Nanobody variants against a DjlA N-terminal domain protein

The target is a co-chaperone DjlA N-terminal domain-containing protein, possibly a single domain of it. The binder is a nanobody (VHH) of 118 residues.

Target sequence: MSDTPSLTAQDALVALMIAVSASDENIRTSELVKISNMVNHLPVFAEYGDNLSGISSTVFDLLEQEDGLDALFGLIREALPERLYETAYALACDVAAADGNVTEGEGRMLEEIRYELKVDRLHAAAIERGARARHLTL

Starting nanobody: QWQLVESGGGLVQAGGSLRLSCTASGFTVSRIIMGWYRQTAGNEREWVAFIFDSGSLRYADSVKGRFTISRDNAKNTVYLQMNSLKPEDTAVYYCAAFDLGPNGYTHWGQGTPVTVSS

The predicted pose of the binder on its target:
């Protein structure tokens, strides 16, 4: 049915973070908690209506469909202003780095995000390095 | 205050069925994401299924078609119906409740062991 929702910019950022978490088939609770933490504490989510559960449901349903990833990026590009594309990439990198290792599935998803949001390759490399640096342990 | 109590685990032959229950207190199961995870010795907990507050359901590929998550809002209880059980389903099964407010936290039950013999 027409079940493709219109996203706000904040919803689009959440959707992207969930898509990274969903890329591995084993959904770790640390990743969901990390995403919730980011949504509740980062300035880009100021006054966000806490639609995390609804967006998660939508993303998981969409990614089961054959062309679901393409549809997801269409929704994201429609909702998210281009000035926030690097912010989106940075949040995705932080989710992927949350448990210390970027899996092969997460790596492929990050590459797709970089391509679909046209993030400059040098900027993407810097963002990836920053995320890795923030998540190193002693 | 949030508490989860799992039950229904046990020993079952391959091909058999079990129904796990998770009764919650301190919150309403229909208002949050509830899930089932399982864990074998030496491994991290593995996601099995979600039921969202909307009623939408999601399953891990390894259990899709065999397991069904559901809830009974009147009893504040979530279920996992496990059919066509395989030895590889042997694990301790945990109910999870996702408290995703400002200080995001996952609440776990104590776990209910399931053993599937060949």
């Amino acid at each position: 049915m027409s079940d493709t929702p219109s996203l706000t910019a904040q919803d689009a950022l959440v959707a992207l973070m969930i898509a990274v978490s969903a890329s591995d088939e084993n959904i770790r609770t640390s990743e969901l908690v990390k995403i919730s933490n980011m949504v509740n504490h980062l300035p880009v989510f100021a006054e966000y209506g806490d639609n995390l559960s609804g967006i998660s449901s939508t993303v998981f349903d969409l990614l089961e469909q054959e062309d679901g990833l393409d549809a997801l990026f269409g929704l994201i590009r429609e909702a998210l202003p281009e000035r926030l594309y690097e912010t989106a990439y940075a949040l995705a990198c932080d989710v992927a780095a949350a448990d210390g290792n970027v899996t092969e599935g997460e790596g492929r998803m990050l590459e797709e995000i970089r391509y679909e949001l046209k993030v400059d390759r040098l900027h993407a490399a810097a963002i990836e390095r920053g995320a890795r640096a923030r998540h190193l342990t002693l | 205050q949030w508490q989860l109590v799992e039950s229904g685990g046990g020993l079952v032959q391959a091909g058999g069925s079990l129904r796990l229950s998770c009764t919650a207190s301190g919150f309403t199961v229909s208002r949050i994401i509830m899930g089932w995870y399982r864990q074998t010795a030496g491994n991290e907990r593995e996601w099995v299924a979600f039921i969202f507050d909307s009623g939408s359901l999601r399953y891990a590929d390894s259990v899709k078609g065999r397991f069904t998550i559901s809830r009974d809002n009147a009893k504040n209880t979530v279920y996992l119906q496990m059919n066509s059980l395989k030895p590889e389903d042997t694990a301790v099964y945990y109910c999870a409740a996702f408290d995703l407010g400002p200080n995001g936290y996952t609440h776990w039950g104590q776990g209910t062991p399931v053993t599937v013999s060949s």

The site on the target comprises a loop from E25 to R28 and helical surfaces within T29 to N40 and L52 to E64. It combines hydrophobic residues, such as I27, L32 and F60, with polar and acidic ones. Residues are numbered sequentially along each chain, without an antibody numbering scheme.

Nothing here has been measured: all structures and outcomes are computed predictions. Each step makes one edit to the current lead, the best design so far, which at first is the starting nanobody.

1. Q: What does G101K in the binder's CDR3 do? A: The predicted effect is negative, and glycine stays. The backbone of G101 hydrogen-bonds to target N40, whereas the lysine variant cannot be placed reliably on the target. This part of the loop may need a shape that glycine adopts more easily.

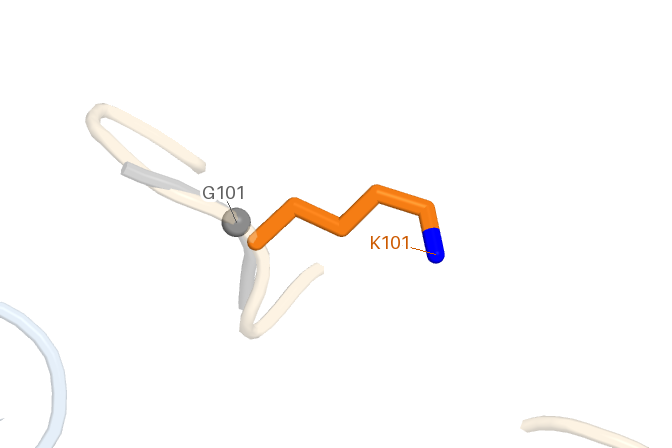
Close-up of G101K, with the old residue gray and the new one orange; target residues, blue in these views, are too distant to be drawn here. Dashes in these pictures mark polar contacts in a single prediction; the text goes by what most predictions agree on, which may be fewer bonds.

2. Q: How does G104P, further along CDR3, fare? A: It has a positive predicted effect, and this variant becomes the current lead. Glycine only grazes target V33 and S36, while proline rests against V33, S36 and N37. Binder R45 also gains a backbone hydrogen bond to target N26. The compact ring probably fills space against the helix while stiffening the loop.

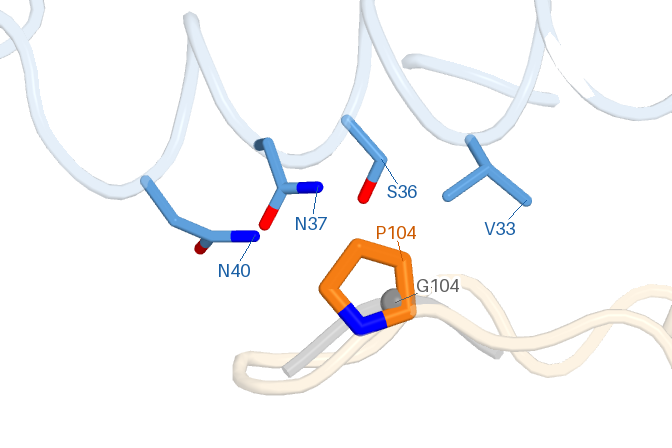
G104P beside target V33, S36, N37 and N40.

3. Q: What happens with P104Y at the same position? A: The predicted effect is strongly negative, so proline is kept. Its fit against target V33, S36 and N37 gives way to a complex too uncertain to interpret. Tyrosine may be too bulky here, and it lacks proline's restraint on the backbone.

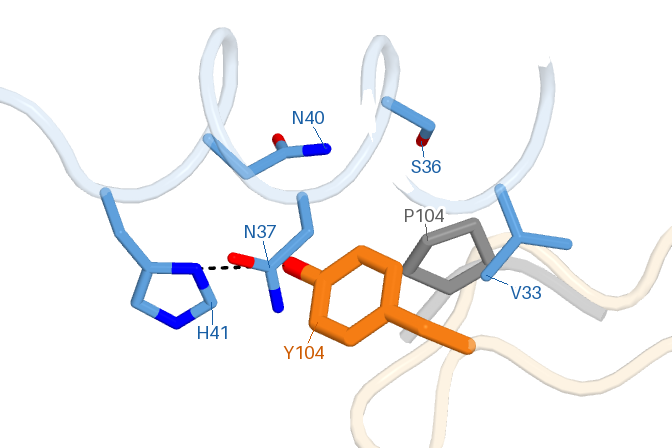
P104Y with target V33, S36, N37, N40 and H41.

4. Q: What about G101S in CDR3? A: This edit is negative in the prediction and is dropped. In the current lead, the G101 backbone hydrogen-bonds to target S36 and N40; serine keeps only the link to N40. Binder L100 also loses its backbone bond to S36, although binder P102 gains one to N40. Since both lysine and serine fall short, even a small side chain seems to disturb how this loop lies on the helix.

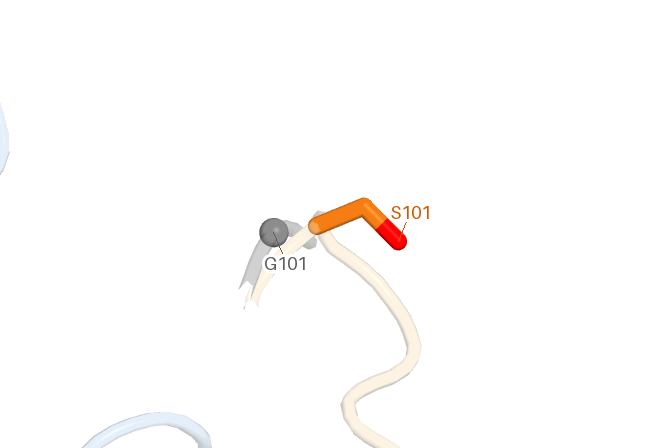
G101S, with no target residue near enough to be shown.

5. Q: How does the design respond to F50Q in CDR2? A: The predicted effect is large and negative, and F50 remains. Phenylalanine nestles among target I27, L32 and F60, and with glutamine no dependable binding arrangement emerges. A polar amide is presumably a poor substitute for an aromatic ring on this hydrophobic patch.

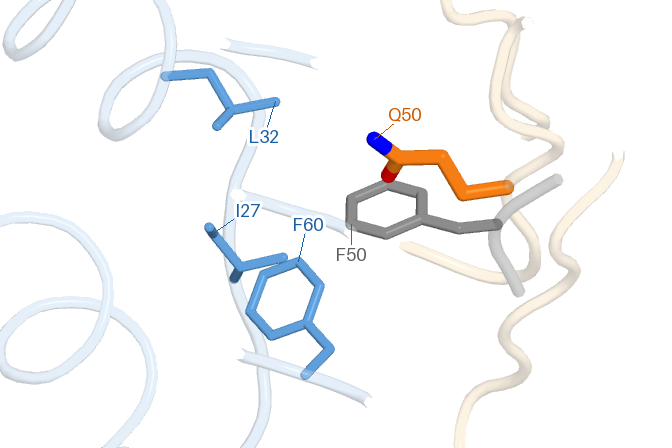
F50Q with target I27, L32 and F60.

6. Q: What follows from D53N in CDR2? A: A negative effect is predicted, leaving the current lead unchanged. Aspartate hydrogen-bonds to target S53, whereas asparagine merely brushes target S53 and G54. The backbone bonds from binder R45 to target N26 and from binder G101 to target S36 disappear, as does the contact of binder T106 with target T29. Binder P102 gains a backbone bond to target N40. The charged carboxylate may be the better partner for the serine.

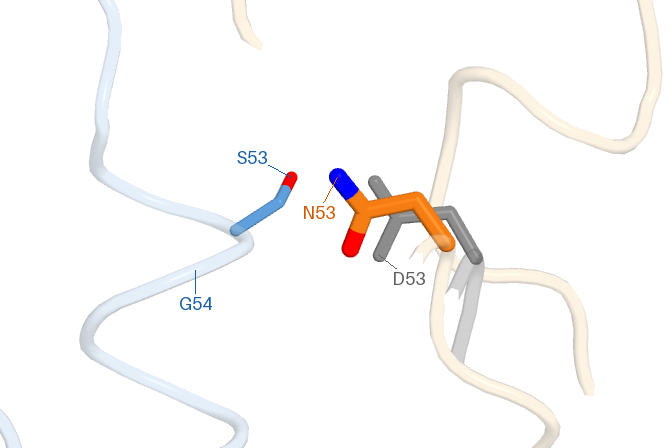
D53N near target S53 and G54.

7. Q: What does P104T do in CDR3? A: Its predicted effect is strongly negative, and proline stays. Threonine still lies against target V33 and hydrogen-bonds to N37, but gives up the packing against S36. Binder G101 loses its bond to S36, and binder T106 its contact with target T29. New contacts from binder F52, R58 and L100, to target S53, D61 and N40 respectively, do not compensate. These exchanges hardly explain so large a drop, which may reflect the loss of proline's rigidity.

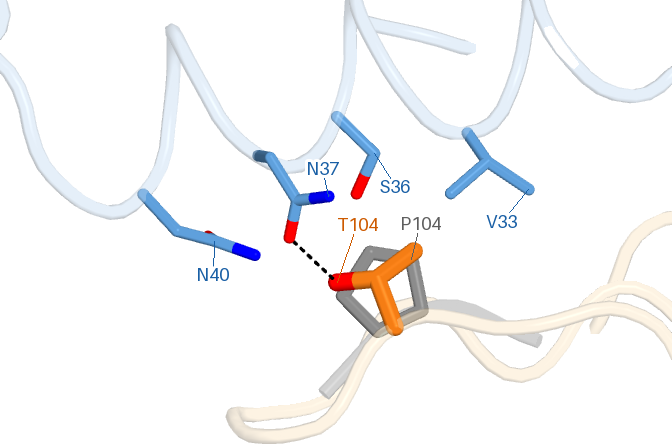
P104T alongside target V33, S36, N37 and N40.

8. Q: How does I33Q in CDR1 turn out? A: The prediction shows a large negative effect, so isoleucine is retained. Both side chains sit against target S53, and the local contacts do not explain the result. Further away, binder E44, R45 and W47 lose their hydrogen bonds to target N26, with W47 now simply leaning on it. Isoleucine may help set the nanobody's angle so that its framework meets the target loop.

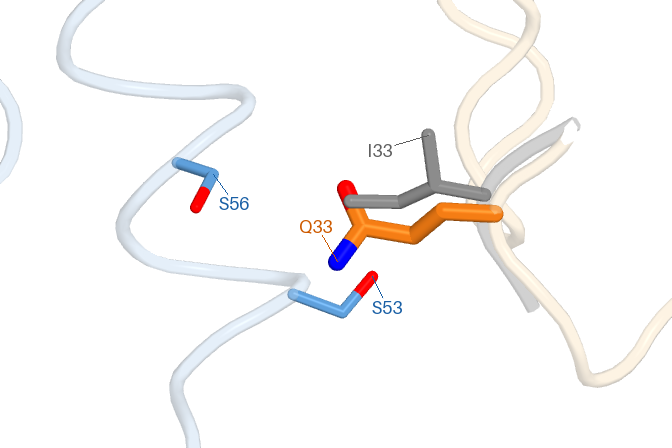
I33Q with target S53 and S56.

9. Q: What comes of R58G in CDR2? A: The predicted effect is sharply negative, and the edit is discarded. Arginine lies along target F60 and E64 and forms a salt bridge with E64. The glycine variant yields no trustworthy complex, plausibly because removing the side chain removes both the packing and the polar partner for this acidic region.

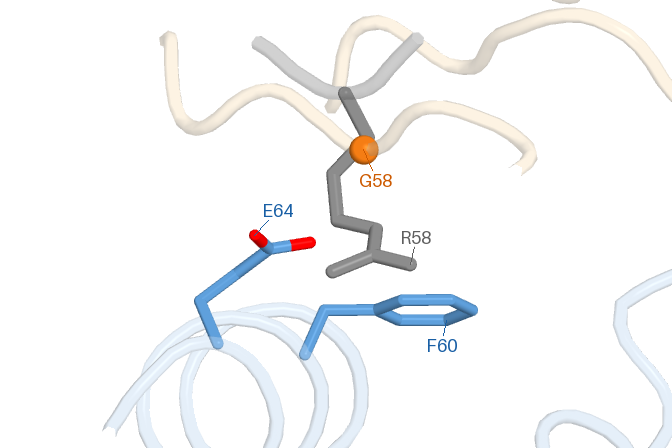
R58G next to target F60 and E64.

10. Q: And F52H, also in CDR2? A: A strongly negative effect is predicted, and phenylalanine stays. F52 covers target S56, S57 and F60, but with histidine the binder's placement is uncertain. Although histidine is also aromatic, its smaller, more polar ring probably covers this stretch of helix less well.

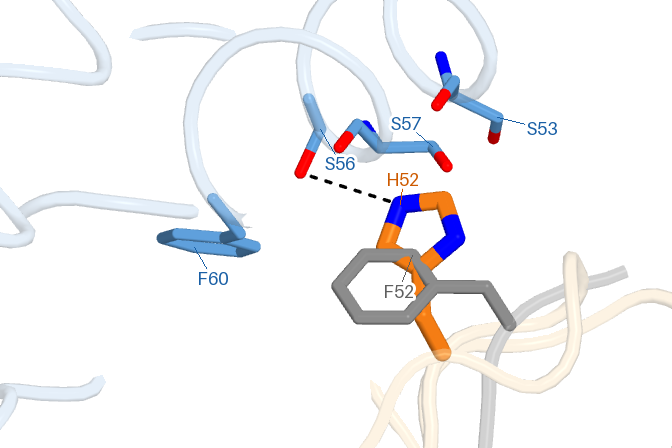
F52H with target S53, S56, S57 and F60.

11. Q: How does P104N in CDR3 compare with the current lead? A: Its predicted effect is large and negative, so it is not carried forward. Proline fits against target V33, S36 and N37, while the asparagine variant has no reliable modelled interface. Tyrosine, threonine and asparagine all rank far below proline, suggesting that this position favors a small, nonpolar ring that constrains the backbone.

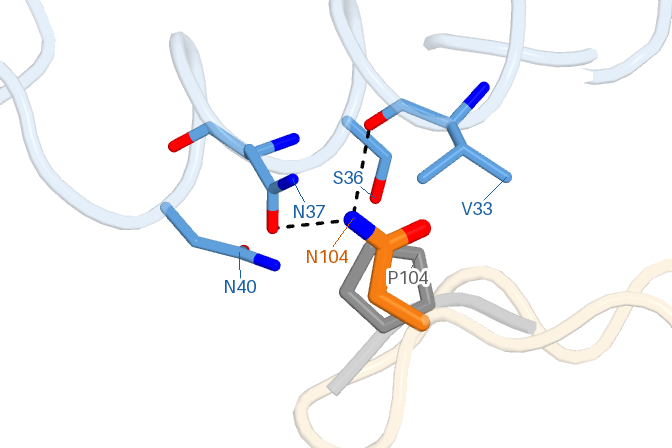
P104N near target V33, S36, N37 and N40.

12. Q: What does Y105I in CDR3 change? A: The predicted effect is about neutral, and the current lead keeps tyrosine. Either side chain makes only glancing contact with target V33, which is probably why exchanging them matters so little.

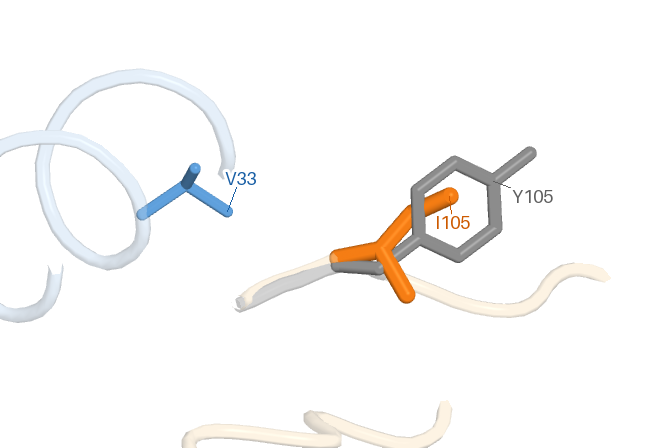
Y105I beside target V33.

13. Q: What is the result of T106Q in CDR3? A: The edit has a strongly negative predicted effect and is set aside. Threonine rests on target T29, and the glutamine variant cannot be positioned with confidence. The longer, more flexible side chain may not fit where a short, branched one does.

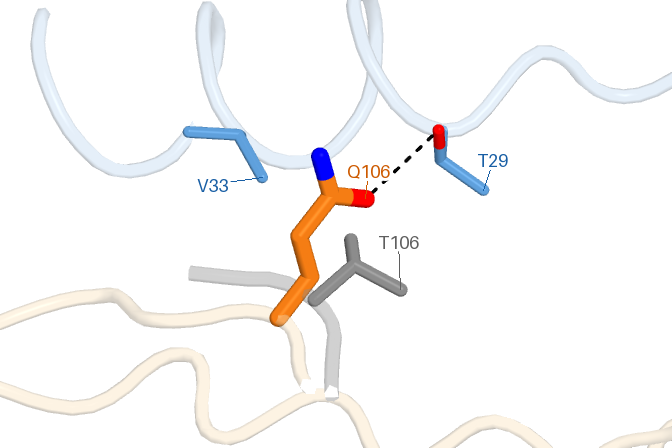
T106Q with target T29 and V33.

14. Q: How does F98I, near the start of CDR3, fare? A: The predicted effect is positive, and I98 joins P104 in the current lead. Isoleucine meets target T29 and L32, just as phenylalanine does. Nearby, binder L100 now reaches target L32, and binder P102 gains a backbone hydrogen bond to target N40. The smaller hydrophobic side chain may let the loop settle more snugly, apparently outweighing a new approach of like charges between binder D61 and target E64.

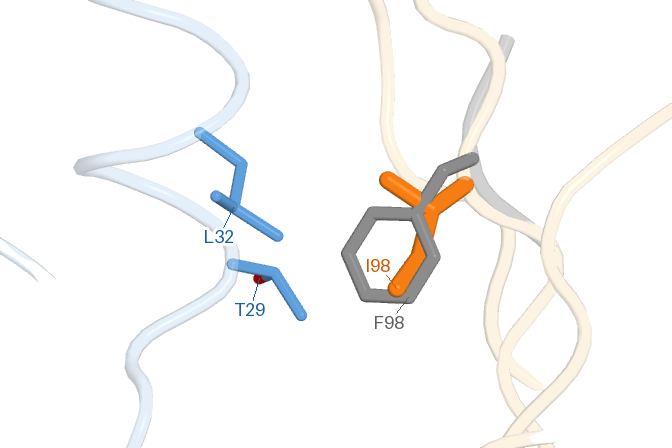
F98I alongside target T29 and L32.

15. Q: What happens with I98E at that position? A: Here the predicted effect is heavily negative, and isoleucine remains. I98 sits against target T29 and L32, whereas glutamate leaves the complex unresolved. Burying a charge beside leucine is likely to be costly, a penalty that neither isoleucine nor phenylalanine pays.

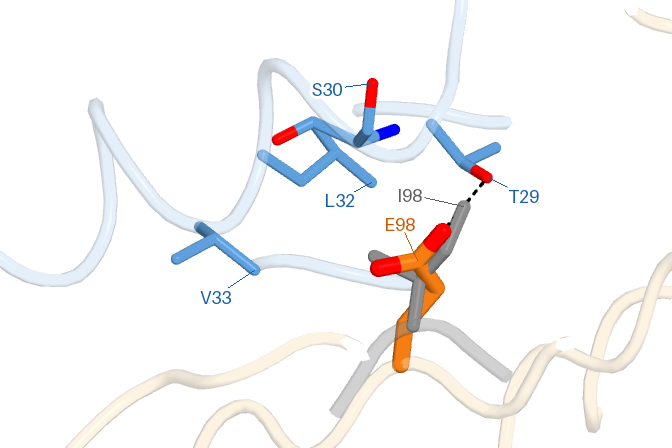
I98E with target T29, S30, L32 and V33.

16. Q: What does R58H do in CDR2? A: It has a positive predicted effect and enters the current lead. Before the edit, arginine lies against target F60 and E64 and forms salt bridges with target D61 and E64. Histidine packs against F60, D61 and E64 and hydrogen-bonds to those same acids. Binder S56 switches its hydrogen bond from target S57 to target D61, and binder S54 takes over at S57. Binder I33 loses contact with target S53, while binder D61 is no longer close to target E64. Considered with the glycine variant, this suggests that a well-fitting polar side chain matters more here than a full positive charge.

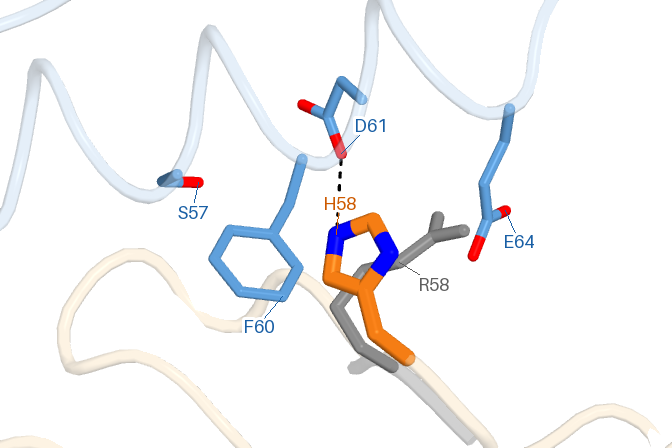
R58H with target S57, F60, D61 and E64.

The best design overall carries G104P, F98I and R58H. It ranks far above the starting nanobody, and its interface is predicted with confidence.

Final nanobody: QWQLVESGGGLVQAGGSLRLSCTASGFTVSRIIMGWYRQTAGNEREWVAFIFDSGSLHYADSVKGRFTISRDNAKNTVYLQMNSLKPEDTAVYYCAAIDLGPNPYTHWGQGTPVTVSS

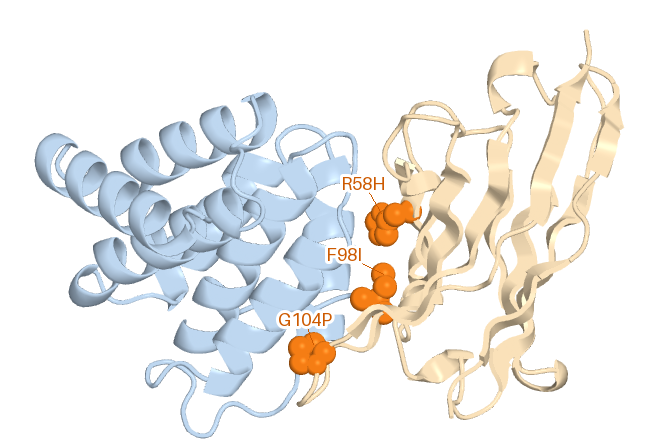
The whole final complex, with the target pale blue, the binder pale orange and the side chains that differ from the start as orange spheres.

What does this target want from a binder? The predictions favor a hydrophobic center, with binder F50 on target I27, L32 and F60, binder F52 on target S56, S57 and F60, and a moderately sized nonpolar residue, I98, on target T29 and L32. In CDR3 they favor glycine at 101, where the surrounding backbone hydrogen-bonds to target S36 and N40, proline at 104 against target V33, S36 and N37, and a short threonine at 106 beside target T29.

Around that center, the predictions prefer binder H58 facing target D61 and E64, and binder D53 facing target S53. Framework residues Y37, E44, R45 and W47 hold the target's N26 to R28 loop, perhaps with indirect help from binder I33, while binder position 105 accepts tyrosine or isoleucine. The changes to avoid in the binder, going by those modelled, are polar or charged replacements at 33, 50, 52 and 98, a side chain at 101, loss of proline at 104, an amide at 53 or 106, and removal of the side chain at 58.